Residue replacements in a nanobody designed against a cysteine methyltransferase

The target is a cysteine methyltransferase from Candidatus Jorgensenbacteria, possibly one domain of it: MKKKLSFKEKVWTAAKFIPPGKVSTYKEISRIINQPQAFRAVGQALNKNKNLYPPKFSGKILAGEKIPCHRVIRSSGFIGGYVKGQREKIRILKKEGVQIKNCRIDLKRFCFIFGSKNIRRFGKLK

The starting nanobody, numbered sequentially along its chain, is: DVQLVESGGGLVQPGGSLRLSCAASESISRLEGMAWYRQGPGEQRELVAVIFLDGFTIYADSVKGRFTISRDNAKNMVYLLMSNLRPEDTAVYYCNRGSRDPWGQGTQVTVSS

Predicted starting complex, target first:
Amino acid sequence: MKKKLSFKEKVWTAAKFIPPGKVSTYKEISRIINQPQAFRAVGQALNKNKNLYPPKFSGKILAGEKIPCHRVIRSSGFIGGYVKGQREKIRILKKEGVQIKNCRIDLKRFCFIFGSKNIRRFGKLK
Amino acid sequence: DVQLVESGGGLVQPGGSLRLSCAASESISRLEGMAWYRQGPGEQRELVAVIFLDGFTIYADSVKGRFTISRDNAKNMVYLLMSNLRPEDTAVYYCNRGSRDPWGQGTQVTVSS
């Protein structure tokens, strides 16, 4: 029987595809899961993941697979929240090679986009 | 660990089609998502398509409408049907269950006249 993924499960699954050394944004995640107005809810799903792993009892996530919630930030470049605090988020990102200045990341250098956009659209991410 | 083997690449003309296959060494029926990535000459690896366990799909804007990702959980296979291929689609294509090691060897797709 096919099981429908919840909003949180789609968010967590999308986050798994962001490579170390790169980041994405809450807005980009919301766009790619076809819920473009839900970027605050995306942030809550990622920033309040207490165990950094989704529940395993349904068999949806393999044991030991960690969700890289720390790789998702605000579209302004500001780090945003994290379940273990912003300092820990910064520490992990720096370990992965991301440069951070004043709690901001240069999205031109470090942003991972799930799909390319036409660069002439207003309000676009690259 | 799940071992992934890509196949189905080749040389095609612009406008042509290919079907890539990804064979998994273990059941994929419990994996929330499987994805194809690609890496062109001198480029970083980029996401091409994702398919979720419930059939929901995500495509890079550059391939949307031309590529179709699918999965066959019973056969432990993930596929990428590529149509209307362009020279910029030239790359080594990889499947993965996230952006994580180990990566397979990939399968080369070359679009050239």

All structures and outcomes here come from computational prediction, not from measurement.

The first mutant carries F52Y in the nanobody's CDR2 loop, where Phe52 rests against target Leu5, Lys10 and Thr13. The modelled interaction gets weaker than with the parent sequence, meaning the best design so far. No reliable pose emerges, so new contacts are unknown, but the added hydroxyl may be hard to accommodate where the ring meets the target.

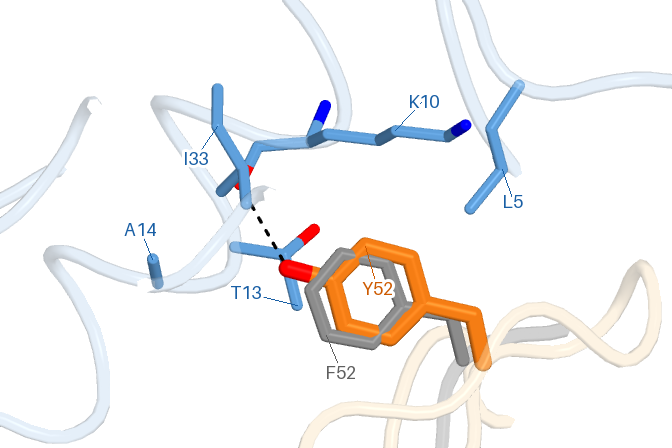
F52Y is shown near target Leu5, Lys10 and Thr13, with the old side chain gray, the new one orange and target residues blue. The close-ups each come from a single predicted structure, whose polar contacts are dashed; the description keeps to bonds found in a majority of the models.

R30T replaces a CDR1 arginine that has no consistent contact with the target. The predicted effect is about neutral, and the parent sequence stays. Thr30 only grazes target Lys60, suggesting that this position lies at the margin of the interface.

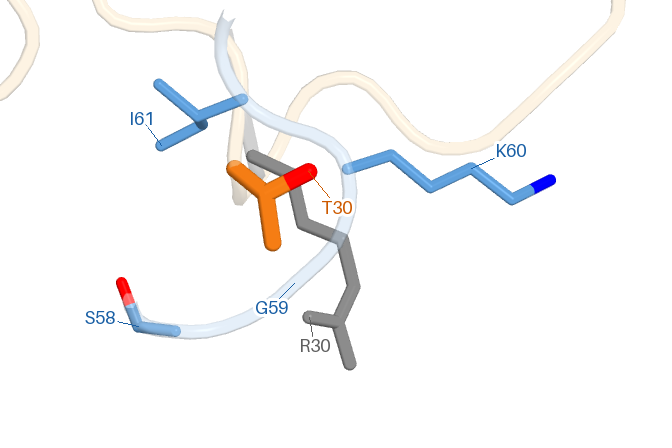
R30T is shown near target Lys60 and Ile61.

D54G and F56Y come together in CDR2. Asp54 lies against target Lys4 and Leu5 and hydrogen-bonds to the Leu5 backbone, while Phe56 touches target Lys10, Ile33 and Asn34. The modelled interaction becomes much weaker, with no dependable pose. Glycine cannot make a side-chain hydrogen bond, and tyrosine adds polarity beside an isoleucine, so either could be responsible.

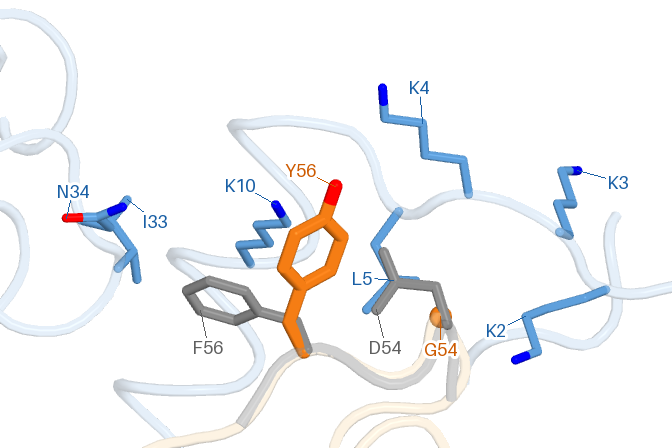
D54G and F56Y, laid onto the parent's pose, are shown near target Lys4, Leu5, Ile33 and Asn34.

S99K alters CDR3, where Ser99 sits against target Phe17 and Pro19. The predicted effect is strongly negative. The mutant cannot be placed with confidence, but a long, charged lysine probably fits poorly against these nonpolar rings, especially with target Lys16 nearby.

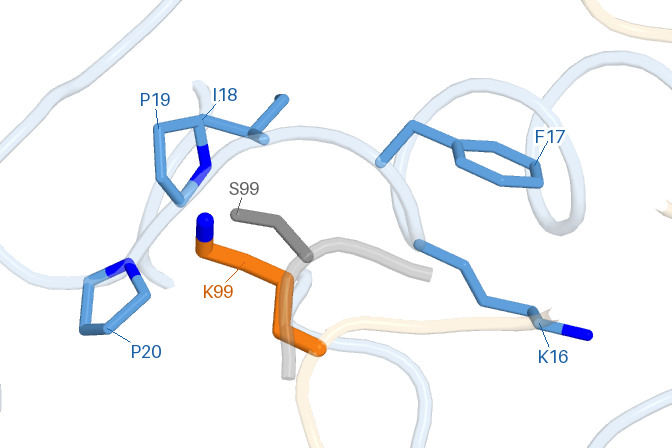
S99K is shown near target Lys16, Phe17 and Pro19.

The next mutant pairs D54R with R97S. Asp54 provides the hydrogen bond to target Leu5, and Arg97 in CDR3 forms a salt bridge with target Glu65. The modelled interaction weakens sharply, and the pose is uncertain. Losing the salt bridge could matter, as could putting a positive charge beside target Lys2, Lys3 and Lys4.

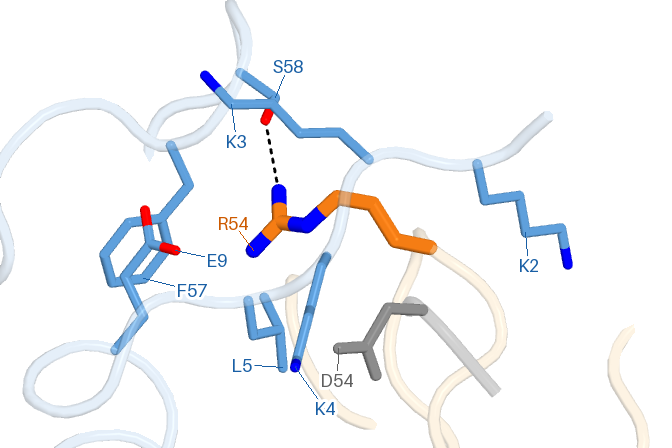
D54R is shown near target Lys2, Lys3, Lys4 and Leu5.

R30S returns to the CDR1 arginine that lacks a steady partner. The modelled interaction is essentially unchanged, so the replacement is not kept. Ser30 brushes target Lys60 and Ile61, and the nanobody's Phe56 gains contact with target Ile32. With three side chains performing alike, position 30 appears tolerant.

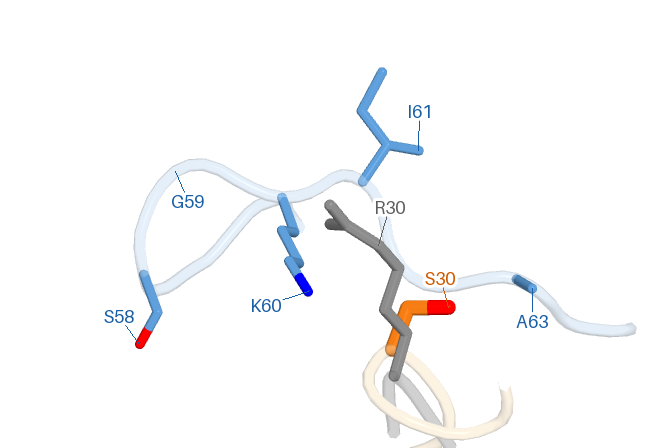
R30S is shown near target Lys60 and Ile61.

D54T replaces only the aspartate that meets target Lys4 and Leu5. Its predicted effect is large and negative, and no trustworthy pose results. Threonine can form hydrogen bonds, so that ability alone seems insufficient. The aspartate's charge or geometry probably matters too.

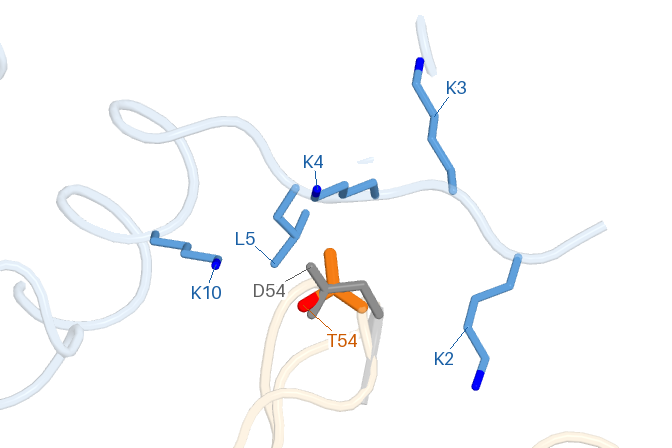
D54T, laid onto the parent's pose, is shown near target Lys4 and Leu5.

D54N and R100Y together replace the aspartate bonded to target Leu5 and a CDR3 arginine that forms a salt bridge with target Glu65. The modelled interaction is far weaker, again without a reliable pose. Asparagine keeps aspartate's shape but not its charge, which might explain the loss, although the tyrosine could also be the cause.

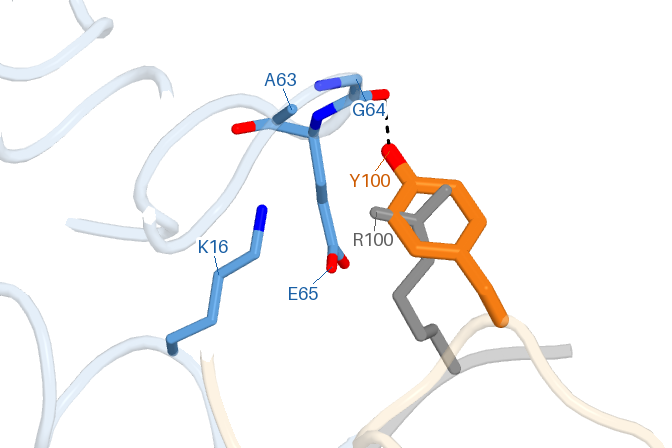
R100Y is shown near target Lys16 and Glu65.

D54R now appears alone, replacing the aspartate beside target Lys4 and Leu5. The predicted effect is heavily negative, and the pose remains unresolved. This replacement is therefore harmful even with Arg97 intact. Every mutant lacking Asp54 has fared badly, consistent with a need for a short acidic side chain beside the target's lysine-rich N-terminus.

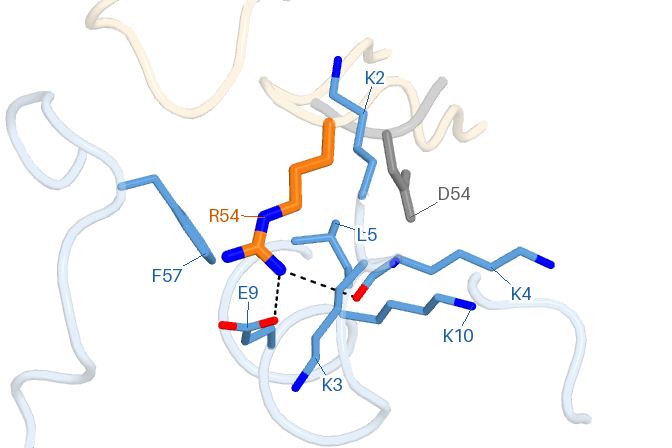
D54R is shown near target Lys2, Lys4, Leu5 and Lys10.

L31I and S99A combine a CDR1 replacement with one in CDR3. Leu31 touches target Leu62, and Ser99 contacts target Phe17 and Pro19. The modelled interaction gets stronger, and this mutant becomes the parent sequence. Ile31 makes only faint contact with target Ile61. Ala99 keeps both of serine's contacts, and its backbone hydrogen-bonds to the backbone of target Lys16. A small nonpolar residue may let the loop settle closer, which would also fit the lysine result, but neither replacement can be credited separately.

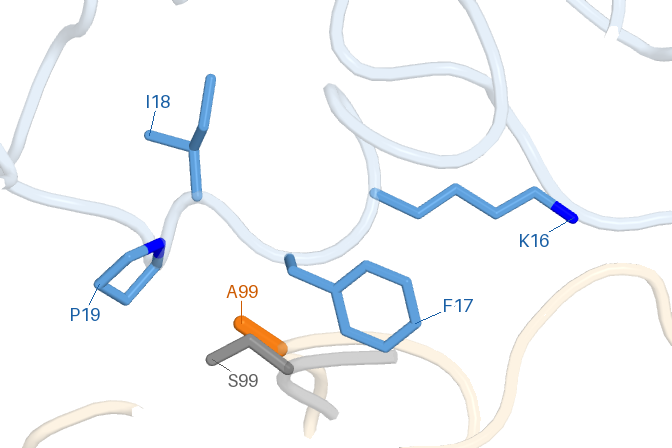
S99A is shown near target Lys16, Phe17 and Pro19.

E32Q changes a CDR1 glutamate that lies against target Thr13 and Ile61. Compared with the new parent sequence, the predicted effect is negative. Gln32 keeps the target Ile61 contact but trades Thr13 for Leu5. It may give up a general attraction to this positively charged target while remaining too polar to pack well.

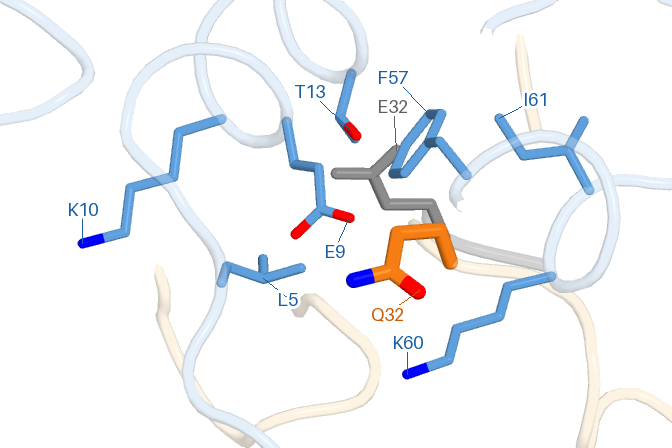
E32Q is shown near target Leu5, Thr13 and Ile61.

E32L replaces the same glutamate, beside target Thr13 and Ile61. Here the modelled interaction strengthens, and Leu32 joins the parent sequence. The pose shifts, and Leu32 touches only target Thr13. The nanobody's Tyr37 and Ala99 both lose contact with target Phe17, including Tyr37's hydrogen bond to its backbone. These contacts do not explain the gain, though leucine may be easier than a polar residue to bury against the target helix.

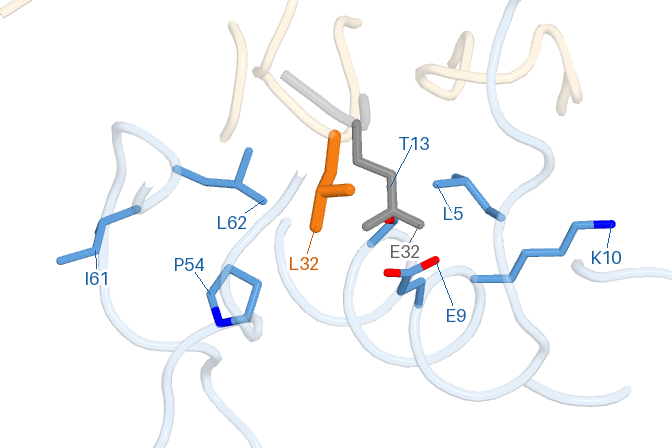
E32L is shown near target Leu5, Thr13 and Ile61.

F52M and F56I replace two CDR2 rings. In the current parent sequence, Phe52 covers target Leu5, Lys10, Thr13 and Ala14, while Phe56 meets target Ile32, Ile33 and Asn34. The modelled interaction gets much weaker. Met52 retains only Leu5 and Thr13, and Ile56 reaches only Lys10. Elsewhere, the nanobody's Leu53 picks up target Lys3, and Ala99 loses target Pro19. The aliphatic side chains probably cover less surface than the rings, although their separate effects are unknown.

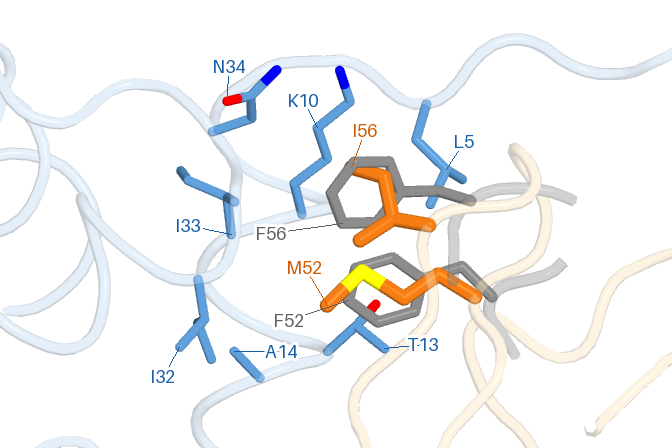
F52M and F56I are shown near target Leu5, Lys10, Thr13 and Ile33.

F56L changes just the ring that contacts target Ile32, Ile33 and Asn34. The predicted effect is again strongly negative. Leu56 holds only Ile33, and the pose moves. The nanobody's Asp54 gains a salt bridge with target Lys10 but loses its hydrogen bond to Leu5. Tyr37 regains target Phe17, while Ala99 loses target Pro19. Hydrophobicity alone seems insufficient at position 56, where phenylalanine's broad ring may keep CDR2 seated.

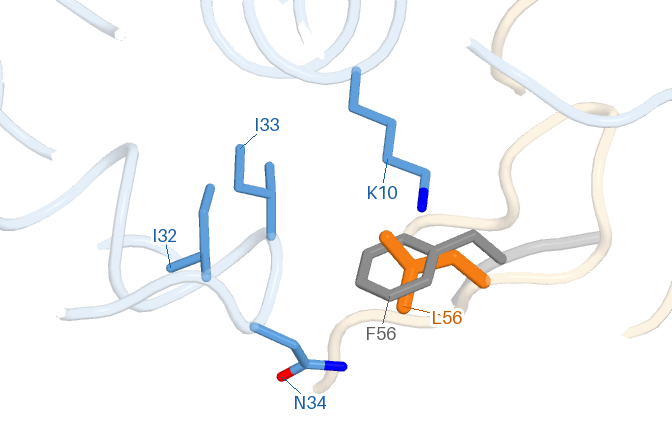
F56L is shown near target Ile32, Ile33 and Asn34.

L32H replaces the CDR1 leucine resting on target Thr13. The result is a weaker modelled interaction. In a shifted pose, His32 touches target Leu5, Glu9 and Thr13. The nanobody also gains contacts from Ile31 to target Ile61 and from Tyr37 to target Phe17, plus a salt bridge from Asp54 to target Lys10. More contacts thus need not mean a better prediction. As with glutamine, polarity may be the drawback.

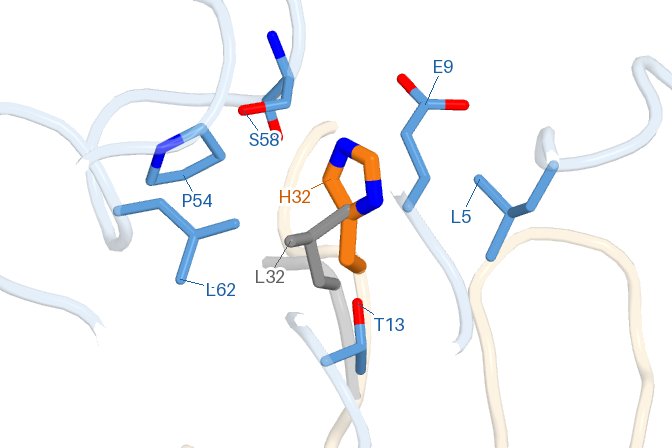
L32H is shown near target Leu5, Glu9 and Thr13.

R100D reverses a charge in CDR3. Arg100 originally paired with target Glu65, but in the current parent sequence it lies close to the like-charged target Arg71. The predicted effect is positive, and the replacement is kept. Asp100 forms a salt bridge with Arg71, while the nanobody's Tyr37 and Ala99 recover their contacts with target Phe17, including Tyr37's hydrogen bond. Turning repulsion into attraction probably helps this side of the interface close.

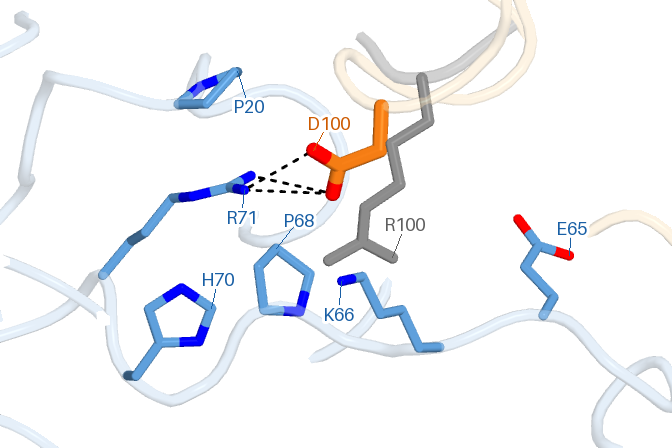
R100D is shown near target Glu65, Pro68 and Arg71.

This mutant, carrying L31I, E32L, S99A and R100D, is the best design overall. Its modelled interaction is far stronger than the starting nanobody's, and its interface is predicted with confidence. Its sequence is: DVQLVESGGGLVQPGGSLRLSCAASESISRILGMAWYRQGPGEQRELVAVIFLDGFTIYADSVKGRFTISRDNAKNMVYLLMSNLRPEDTAVYYCNRGADDPWGQGTQVTVSS

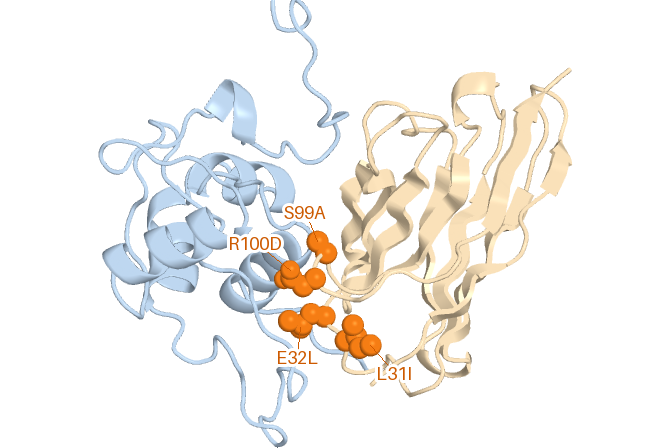
The final complex is shown with the target pale blue, the nanobody pale orange and side chains that differ from the start as orange spheres.

For this target, the predictions favor a CDR2 with phenylalanine at 52 against target Leu5, Lys10, Thr13 and Ala14, aspartate at 54 bonded to the target Leu5 backbone, and phenylalanine at 56 beside target Ile33 and Asn34. They also favor leucine at 32 against target Thr13, a small residue at 99 beside target Phe17 and Pro19, and, in the final pose, an acid at 100 facing target Arg71. The nanobody's Ala35, Tyr37 and Val50 surround target Phe17, and its Leu47 meets target Phe112 and Phe114, although none of these was varied. Position 30 appears forgiving. The predictions argue against replacing Asp54 or either CDR2 phenylalanine, against glutamine or histidine at 32, and against placing positive side chains at 54, 99 or 100, close to the target's own basic residues.